# Editing an antibody Fv against L-rhamnose mutarotase

The target was a bacterial L-rhamnose mutarotase: MDLKRVGSVIEIKADQIEHYRELHANQWDSITSALSKACLSNYSIYLRQLPDKKYYLFSYFEYTGTNFEQDMALLGDNADVQAWWDICKPMHLPFSDRAEGEWWASMDEVFHQD

The starting design was an antibody Fv: VH: EVQLQESGAELMKPGASVKISCKATGYTFKYLYFEWIKQRPGHSLEWIGEIYLGFPSPYYNEKVKGKVTFTADASSNTAYMQLSSLTSEDSAVYYCARAFGNSNYWGQGTTLTVSS VL: DIELTQSPATLSVTPGDSVSLSCRASQSVGSYVHWYQQKSHESPRLLIKYGKYLASGIPSRFSGSGSGTDFTLSINSVETEDFGVYFCQQQNAEPYTFGGGTKLDIK

Folding the sequences together gives this model.
């Protein structure tokens, strides 16, 4: 059974980059626990300024559970996760063409090797 | 319980400056996020910007640039909004809030009246 | 800026009536719409978050629907305490704009 791999992208406000780094360097234990309980692992976030001079975050995570929609819904019901998102999401500039229900825009996987 | 307490009503003359405060109690996380919302009499609500307390980096609605300045004091969990060069158009109730996403905390509002 | 157009501007009803209030966005806002009630001299009160989820402590006679550009707040069997002004707000993109409001009056 193949694990689910998710890649996503979002713009970040340039003047919030240091805040974002500090928050994630001091990640709450309750958030890392909630992510693990949702069967998420290998969760990485990358930062890059692109030629348009804007700053973008690129994320990757793996999901090993059995019901992705249910596990994400339960994650979203977690009070600490809600508080964390309420702090972090205003630092983002979400893409106007993202799919319905998304905050980060999904990216297509074009290559994978085990 | 989280509560937002704003400073009291202000009666000001045109051309003056005023500073409105918003103190948060009952919340212990370092990176508090605050919004400011303006409501003129008979008008809708206008979102005017935001600031974080722990690393103050204000964002202003373009419509209020040059009029308002946001500052914060993380040690007292207090956000401030200063309005400069007051005119009658600045007469409004000003709310501080934490209302993004799942948050729903509003101050009681500060009434600012600017008259000659 | 994303504009929100609320209709009708005023709605006069008798307690017990059911009503629907409209909020239309100038571009897609996904599901990132909140609904508020405001009574005279009070701070806004959150009713519906994300277009359809009832906020804590709000009676089940309130409901929300819609996504994209068209959103509806419904009140099933209006009570006298429901009179006031209703605002929608989008949180899809800054500035997080509000609609012009719908005033719900007792007939």
């Amino acid at each position: 059974m193949d694990l689910k791999r998710v890649g996503s992208v979002i713009e970040i406000k340039a003047d919030q980059i240091e805040h974002y780094r500090e928050l994630h360097a001091n990640q709450w234990d309750s958030i890392t626990s909630a992510l693990s309980k949702a069967c998420l692992s290998n969760y990485s976030i990358y930062l890059r300024q692109l030629p348009d001079k804007k700053y973008y975050l690129f994320s990757y995570f793996e999901y090993t559970g059995t019901n992705f929609e249910q596990d994400m819904a339960l994650l979203g019901d977690n009070a600490d996760v809600q508080a964390w998102w309420d702090i972090c999401k205003p630092m983002h500039l979400p893409f106007s063409d993202r799919a319905e229900g998304e905050w980060w825009a999904s990216m297509d996987e074009v290559f994978h090797q085990d | 319980e989280v509560q937002l307490q704003e400073s009291g009503a202000e009666l000001m003359k045109p051309g003056a400056s005023v500073k409105i405060s918003c103190k948060a109690t009952g919340y212990t996380f370092k990176y508090l996020y605050f919004e400011w919302i303006k409501q003129r009499p008979g008008h809708s609500l206008e979102w005017i910007g935001e600031i974080y307390l722990g690393f103050p980096s204000p964002y202003y609605n373009e419509k209020v640039k040059g009029k308002v300045t946001f500052t914060a004091d993380a040690s007292s969990n207090t956000a401030y909004m200063q309005l400069s060069s007051l005119t009658s158009e600045d007469s409004a109730v000003y709310y501080c809030a934490r209302a993004f996403g799942n948050s729903n905390y509003w101050g009681q509002g500060t009434t600012l009246t600017v008259s000659s | 800026d994303i504009e929100l157009t609320q209709s009708p501007a005023t709605l006069s009803v008798t307690p017990g009536d059911s009503v629907s209030l409209s909020c239309r966005a100038s571009q897609s806002v996904g599901s990132y719409v909140h609904w508020y009630q405001q009574k005279s001299h009070e701070s806004p009160r959150l009713l519906i978050k994300y277009g359809k989820y009832l906020a804590s402590g709000i009676p089940s006679r309130f409901s929300g629907s819609g996504s994209g550009t068209d959103f509806t707040l419904s009140i099933n069997s209006v009570e006298t305490e429901d009179f006031g002004v209703y605002f929608c707000q989008q949180q899809n993109a800054e500035p997080y704009t509000f609609g012009g409001g719908t005033k719900l009056d007792i007939k």

All structures and changes in binding described here were predicted, not measured. Numbering runs sequentially along each chain. Binder residues are marked VH or VL, and unmarked residues belong to the target.

VH lay across the target's helices, with VH Tyr31 against Leu23 and Ile87, VH Tyr52 against Gln16, His19, Ile87 and Met91, and VH Phe100 against Lys89, Pro90 and Trp103. VL met the loop from Arg98 to Trp103, while VH Glu50 and VL Glu94 both formed salt bridges with Lys13. This design was the first incumbent, the best so far, on which edits were made.

## Trial 1. VL G30S and Y32F

Predicted binding after VL G30S and Y32F was worse than the incumbent's. VL Gly30 had made no steady contact, whereas VL Tyr32 had rested on Trp103 and hydrogen-bonded to the Glu102 backbone. Phenylalanine lacks the hydroxyl for such a bond, but no reliable pose emerged to confirm a cause.

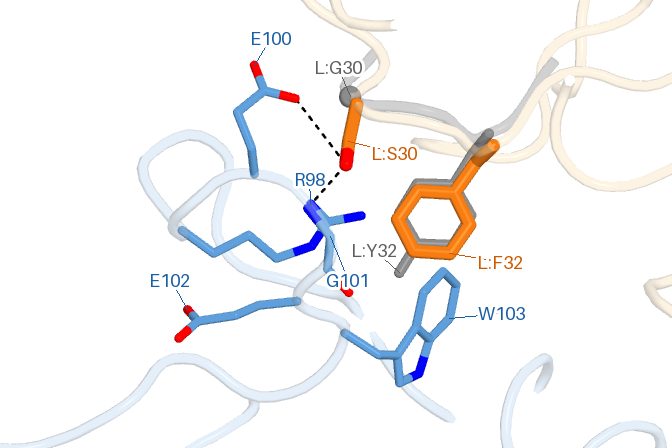
VL Y32F and G30S near Arg98 and Glu100 to Trp103, with old side chains gray, new ones orange and target residues blue. The close-ups each come from a single predicted structure, whose polar contacts are dashed; the discussion ignores those that don't recur across predictions.

## Trial 2. VH F29Y and A99H, VL A93Q

The modelled consequence of VH F29Y and A99H with VL A93Q was weakened binding. None of the original residues had steadily touched the target, and the variant's placement was uncertain, so contacts did not explain the loss.

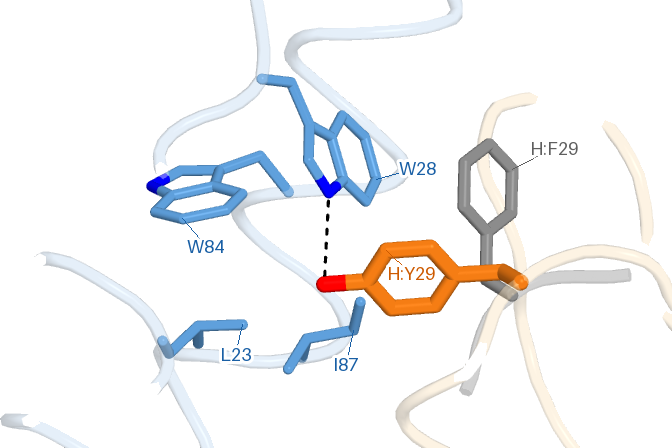
VH F29Y near Leu23, Trp28, Trp84 and Ile87.

## Trial 3. VL N92D

The VL N92D variant's predicted grip was far looser than before. VL Asn92 had hydrogen-bonded to Arg98. Aspartate might seem a natural partner for arginine, but in this background no dependable pose supported that pairing.

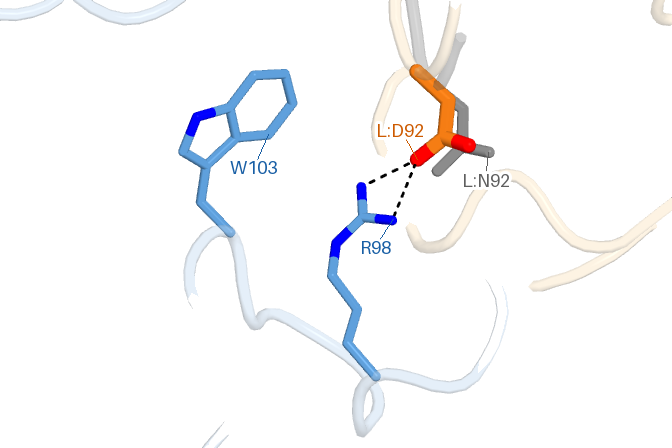
VL N92D beside Arg98 and Trp103.

## Trial 4. VH F55Q and S57Q

VH F55Q with S57Q was expected to weaken binding greatly. VH Phe55 had covered Glu18 and His19, and VH Ser57 had hydrogen-bonded to Asp15 and Gln16. Flexible glutamines may have replaced neither the flat ring nor the short polar group, though the pose was unresolved.

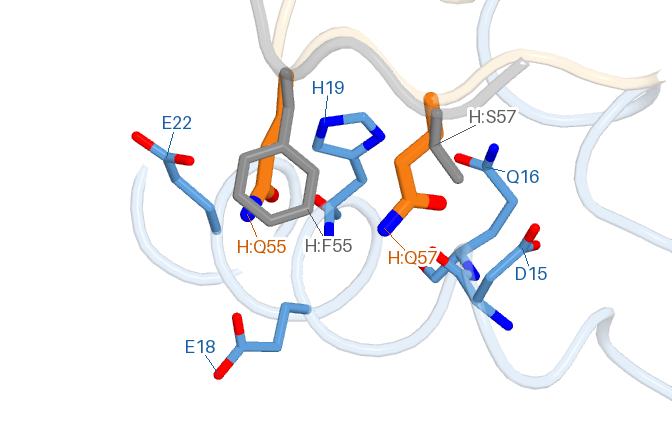
VH F55Q and S57Q, overlaid on the earlier pose, near Asp15, Gln16, Glu18, His19 and Glu22.

## Trial 5. VH S103Y and VL Y32G

The prediction placed VH S103Y with VL Y32G far below the incumbent. The edits replaced a small hydrogen-bonding partner of Asp86 with a bulky ring and removed the ring lying on Trp103. Either could have mattered, and no trustworthy pose distinguished them.

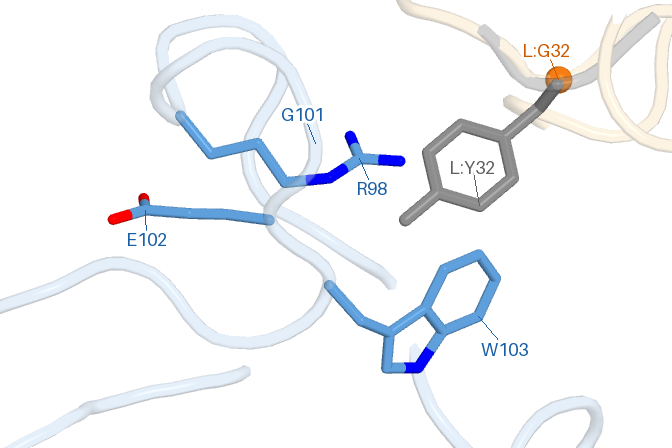
VL Y32G, overlaid on the earlier pose, near Arg98, Gly101, Glu102 and Trp103.

## Trial 6. VL Y32F

Introducing VL Y32F alone decreased predicted affinity. The pose was again uncertain, but the only chemical difference was the hydroxyl, suggesting that the bond to the Glu102 backbone helped in the starting design.

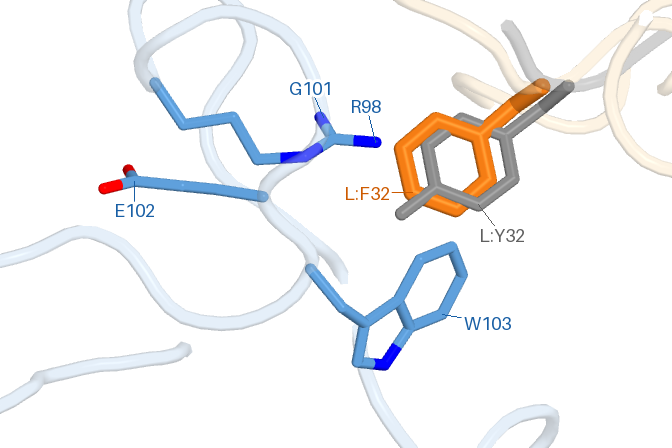
VL Y32F near Arg98, Gly101, Glu102 and Trp103.

## Trial 7. VH S57K and VL Y32D

Computed binding after VH S57K and VL Y32D was worse than the incumbent's. Lysine might have paired with Asp15, as the serine had through hydrogen bonds, while aspartate traded the ring on Trp103 for a negative charge near Glu102. Without a credible pose, neither effect could be established.

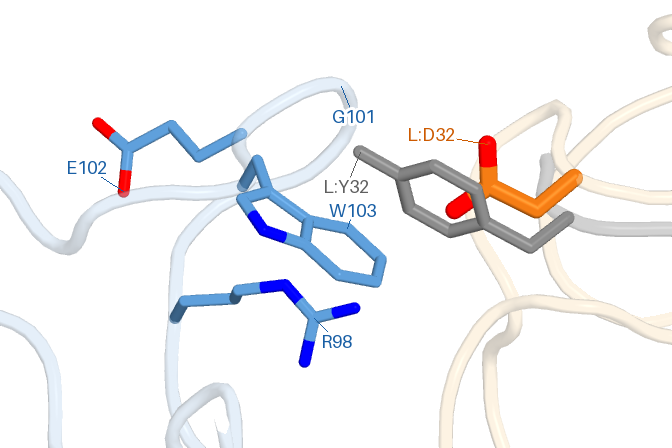
VL Y32D near Arg98, Gly101, Glu102 and Trp103.

## Trial 8. VL S31K

The predicted consequence of VL S31K was strengthened binding, and the variant became the incumbent. The serine had made no steady contact, and the lysine only grazed Gly101. Nearby, however, VL Ser28 and the VL Gly68 backbone replaced VL Ser67 in bonding to Glu100, and VL Tyr32 gained a bond to the Gly101 backbone. Although VH lost some contact with Ile87 and Gln16, positive charge plausibly helped VL settle against this acidic loop.

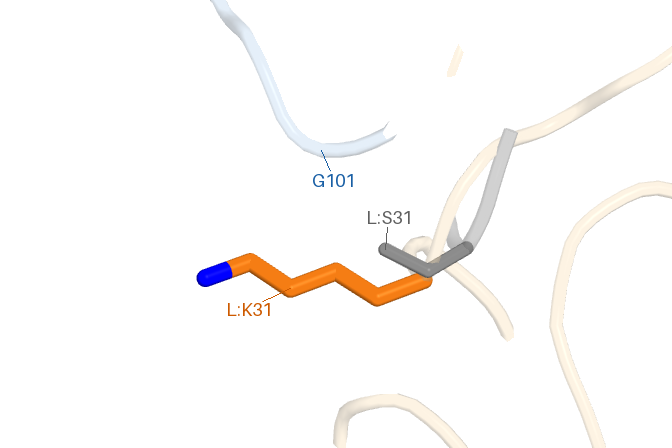
VL S31K beside Gly101.

## Trial 9. VL G30S and Y32N

With VL G30S and Y32N, the modelled grip was tighter than before, and both edits were kept. VL Ser30 only brushed Glu100 and Gly101, as the glycine had, and VL Asn32 gave up the tyrosine's contacts. VH Ser57 gained bonds involving the backbone at Asp15 and Gln16, but the edited sites themselves did not explain the improvement.

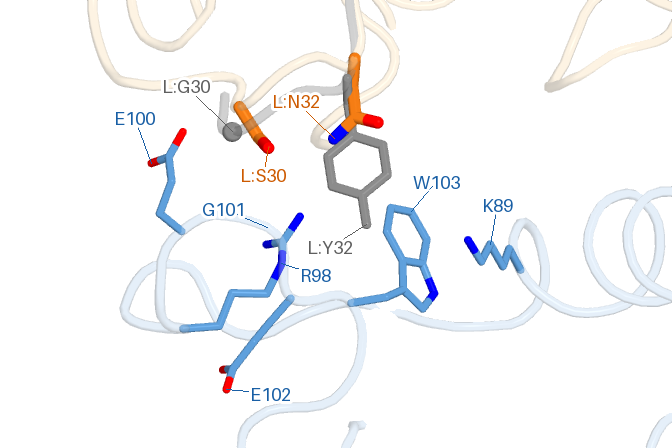
VL Y32N and G30S near Lys89, Arg98 and Glu100 to Trp103.

## Trial 10. VL Y53T, N92D and A93Q

VL Y53T, N92D and A93Q together were expected to improve binding, and were carried forward. VL position 53 stayed out of contact. VL Asp92 replaced hydrogen bonds to Arg98 with a salt bridge, and VL Gln93 reached further than alanine, bonding to the Pro94 backbone and lying against Ser96. Neither contact could take sole credit, and the contrast with trial 3 suggested that the aspartate's value depended on its surroundings.

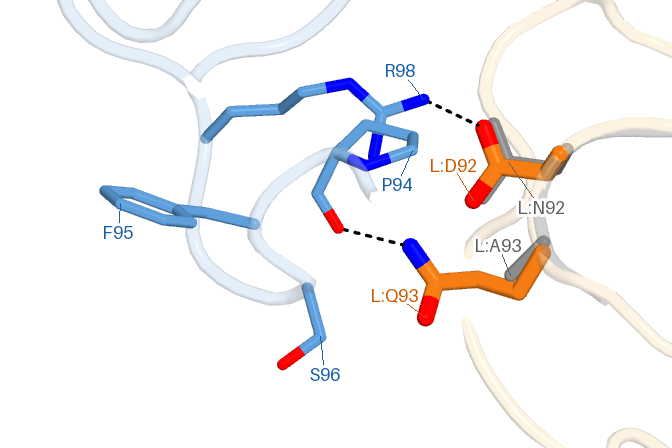
VL N92D and A93Q near Pro94, Phe95, Ser96 and Arg98.

## Trial 11. VH F29Y, Y33P and S57T, VL N32F

The prediction put VH F29Y, Y33P and S57T with VL N32F above the incumbent, which this variant replaced. Unlike the phenylalanine before it, VH Tyr29 engaged the target, nestling against Trp28 and Ala83 and hydrogen-bonding to Asp80. VH Pro33 retained contact with Pro90, and VH Thr57 still touched Asp15 but lost the hydrogen bond.

VL Phe32 restored a ring against Glu102 and Trp103, and the unedited VH Leu32 came to rest on Asp86 and Ile87. Broader packing probably helped, though no edit was isolated.

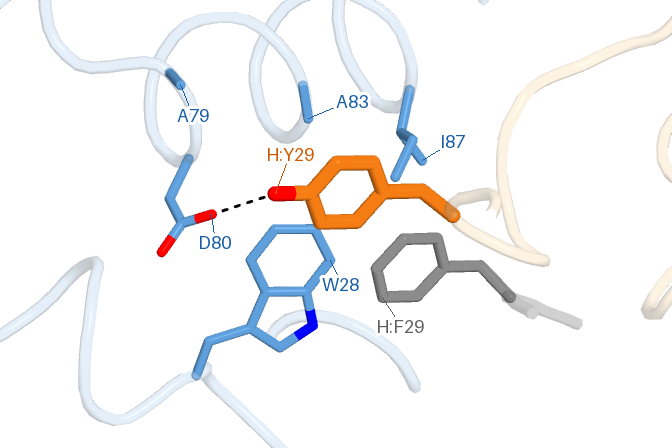
VH F29Y near Trp28, Ala79, Asp80, Ala83 and Ile87.

## Trial 12. VH Y29N and Y52W

Introducing VH Y29N and Y52W decreased computed affinity. VH Asn29 lost the tyrosine's hold on Trp28, Asp80 and Ala83. The larger VH Trp52 reached Lys13 and Pro90 but gave up His19 and the bond to the Ile87 backbone. The binder shifted, and new bonds to Glu22 apparently did not compensate.

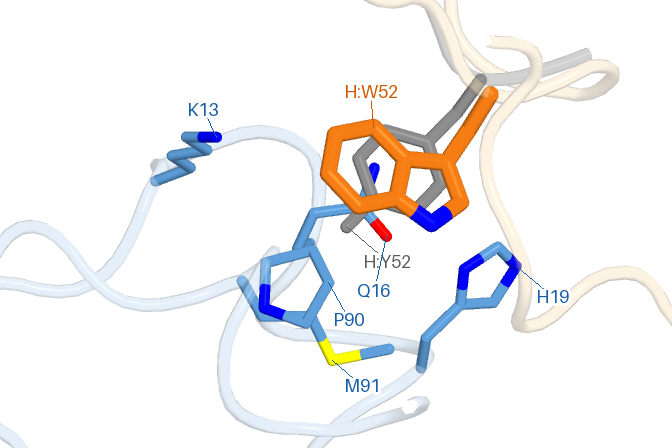
VH Y52W near Lys13, Gln16, His19, Pro90 and Met91, with the old binder overlaid on the new pose.

## Trial 13. VH Y52G, VL K31Y and D92T

Predicted binding after VH Y52G with VL K31Y and D92T was far worse than the incumbent's. The edits removed a ring wedged between helices, the lysine beside Gly101 and the charge paired with Arg98. No reliable pose remained to apportion the loss.

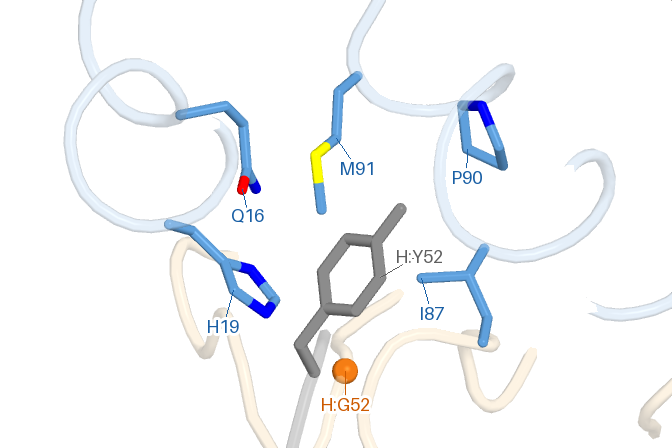
VH Y52G, overlaid on the earlier pose, near Gln16, His19, Ile87, Pro90 and Met91.

## Trial 14. VH Y59D and N102S, VL F32Y

The computed consequence of VH Y59D and N102S with VL F32Y was greatly weakened binding. Yet each site gained polar contacts: VH Asp59 a salt bridge to Lys13, VH Ser102 a further bond to Asp86, and VL Tyr32 bonds to the Gly101 and Glu102 backbone. Packing against Glu18, His19 and Ala83 was lost elsewhere, which may have outweighed them.

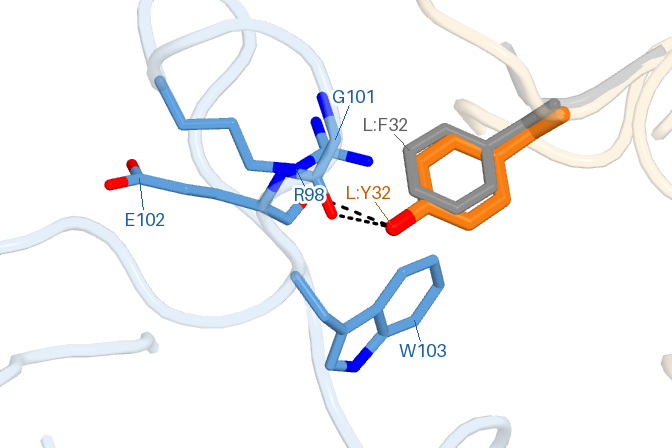
VL F32Y near Arg98, Gly101, Glu102 and Trp103.

## Trial 15. VH Y52F and F100V, VL A55M and D92N

With VH Y52F and F100V plus VL A55M and D92N, the predicted grip was far looser. VH Phe52 lost His19, Met91 and the Ile87 backbone bond, while the short VH Val100 no longer reached Asp86, Lys89, Pro90 or Trp103. VL Asn92 traded the Arg98 salt bridge for a backbone hydrogen bond, and VL position 55 remained out of contact. The binder shifted, plausibly because several anchors weakened together.

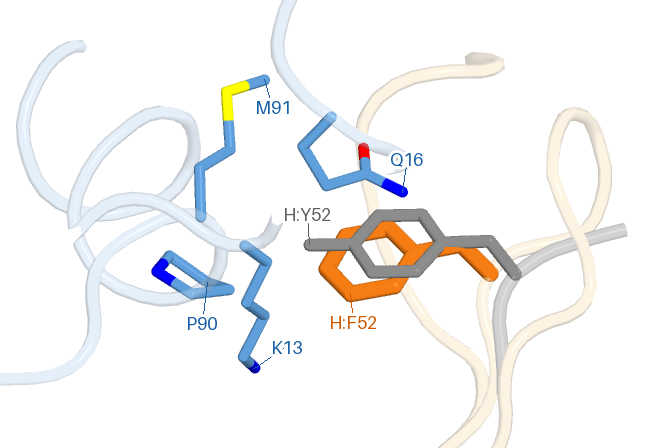
VH Y52F near Lys13, Gln16, Pro90 and Met91, with the old binder overlaid on the new pose.

## Trial 16. VH Y31R, P33Y and Y52E

VH Y31R, P33Y and Y52E were expected to weaken binding sharply. VH Arg31 kept the tyrosine's packing and added a salt bridge to Glu22, and VH Tyr33 touched Ile87 as well as Pro90. However, VH Glu52 held only His19, and VH Leu32 lost its contacts. A carboxylate was probably a poor substitute for a ring beside the nonpolar Ile87 and Met91.

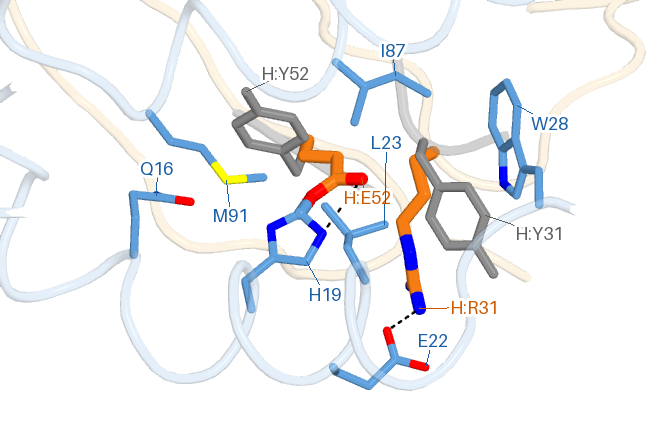
VH Y31R and Y52E near Gln16, His19, Glu22, Leu23, Trp28, Ile87 and Met91.

## Trial 17. VH L32F and S103Y

The prediction placed VH L32F with S103Y far below the incumbent. VH Phe32 touched Asp86 and Ile87 just as leucine had, but VH Tyr103 lost the serine's hydrogen bonds to Asp86. Together with trial 5, this suggested that VH position 103 suited a small polar residue, although S103Y was never tried alone.

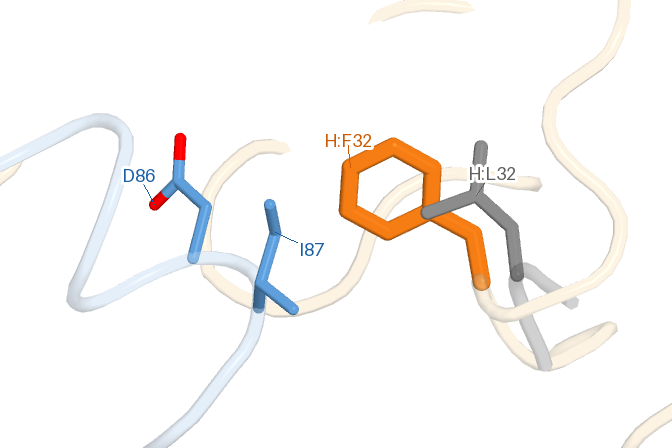
VH L32F beside Asp86 and Ile87, with the old binder overlaid on the new pose.

## Trial 18. VH Y59D and VL G51A

Introducing VH Y59D and VL G51A increased predicted affinity, and both were kept. VH Asp59 turned the tyrosine's packing against Lys13 into a salt bridge, while VL position 51 made no steady contact before or after. Charge pairing was the likelier explanation, though unproven, and the result suggested that the accompanying edits had driven the loss in trial 14.

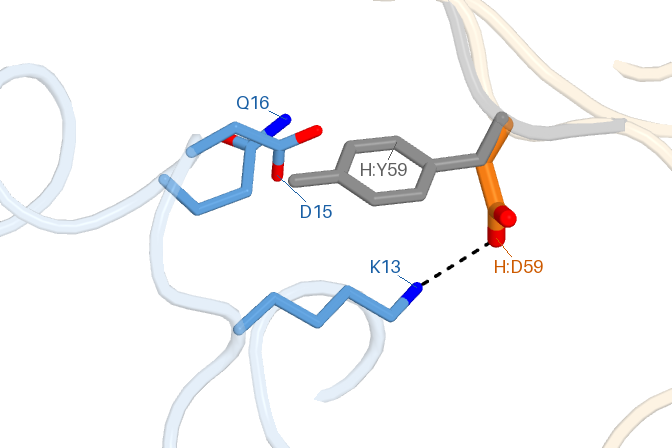
VH Y59D near Lys13, Asp15 and Gln16.

## What this target wants from a binder

The best design came from trial 18: VH: EVQLQESGAELMKPGASVKISCKATGYTYKYLPFEWIKQRPGHSLEWIGEIYLGFPTPDYNEKVKGKVTFTADASSNTAYMQLSSLTSEDSAVYYCARAFGNSNYWGQGTTLTVSS VL: DIELTQSPATLSVTPGDSVSLSCRASQSVSKFVHWYQQKSHESPRLLIKYAKTLASGIPSRFSGSGSGTDFTLSINSVETEDFGVYFCQQQDQEPYTFGGGTKLDIK

It carried VH F29Y, Y33P, S57T and Y59D, and VL G30S, S31K, Y32F, G51A, Y53T, N92D and A93Q. Its interface was modelled with confidence, and its predicted binding was far better than at the start.

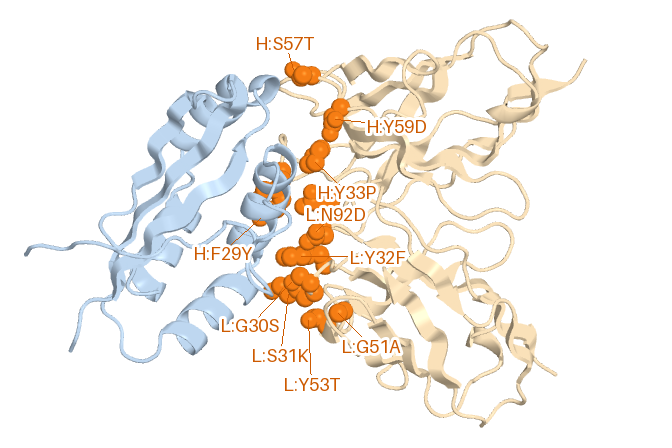
The final complex, with the target pale blue, the binder pale orange and side chains that differ from the start shown as orange spheres.

On the helices, the predictions favored aromatic packing: VH Tyr29 by Trp28 and Asp80, VH Tyr31 on Leu23 and Ile87, VH Tyr52 between His19 and Met91, VH Phe55 by Glu18 and His19, and VH Phe100 on Pro90 and Trp103. Asp86 suited the hydrogen bonds of VH Asn102 and Ser103.

Around the loops, they favored complementary charge, with VH Glu50, VH Asp59 and VL Glu94 at Lys13, and VL Lys31 beside the acidic stretch around Gly101. VL Asp92 at Arg98 and VL Phe32 on Trp103 appeared in improved designs only after their surroundings had changed, and VL Gln93 extended the interface to Pro94 and Ser96.

The predictions argued against replacing VH Tyr52, shrinking the other VH contact rings, adding bulk at VH position 103, or gaining polar bonds at the expense of packing. Most of this evidence came from combined edits, so it supports the overall pattern more firmly than any single substitution.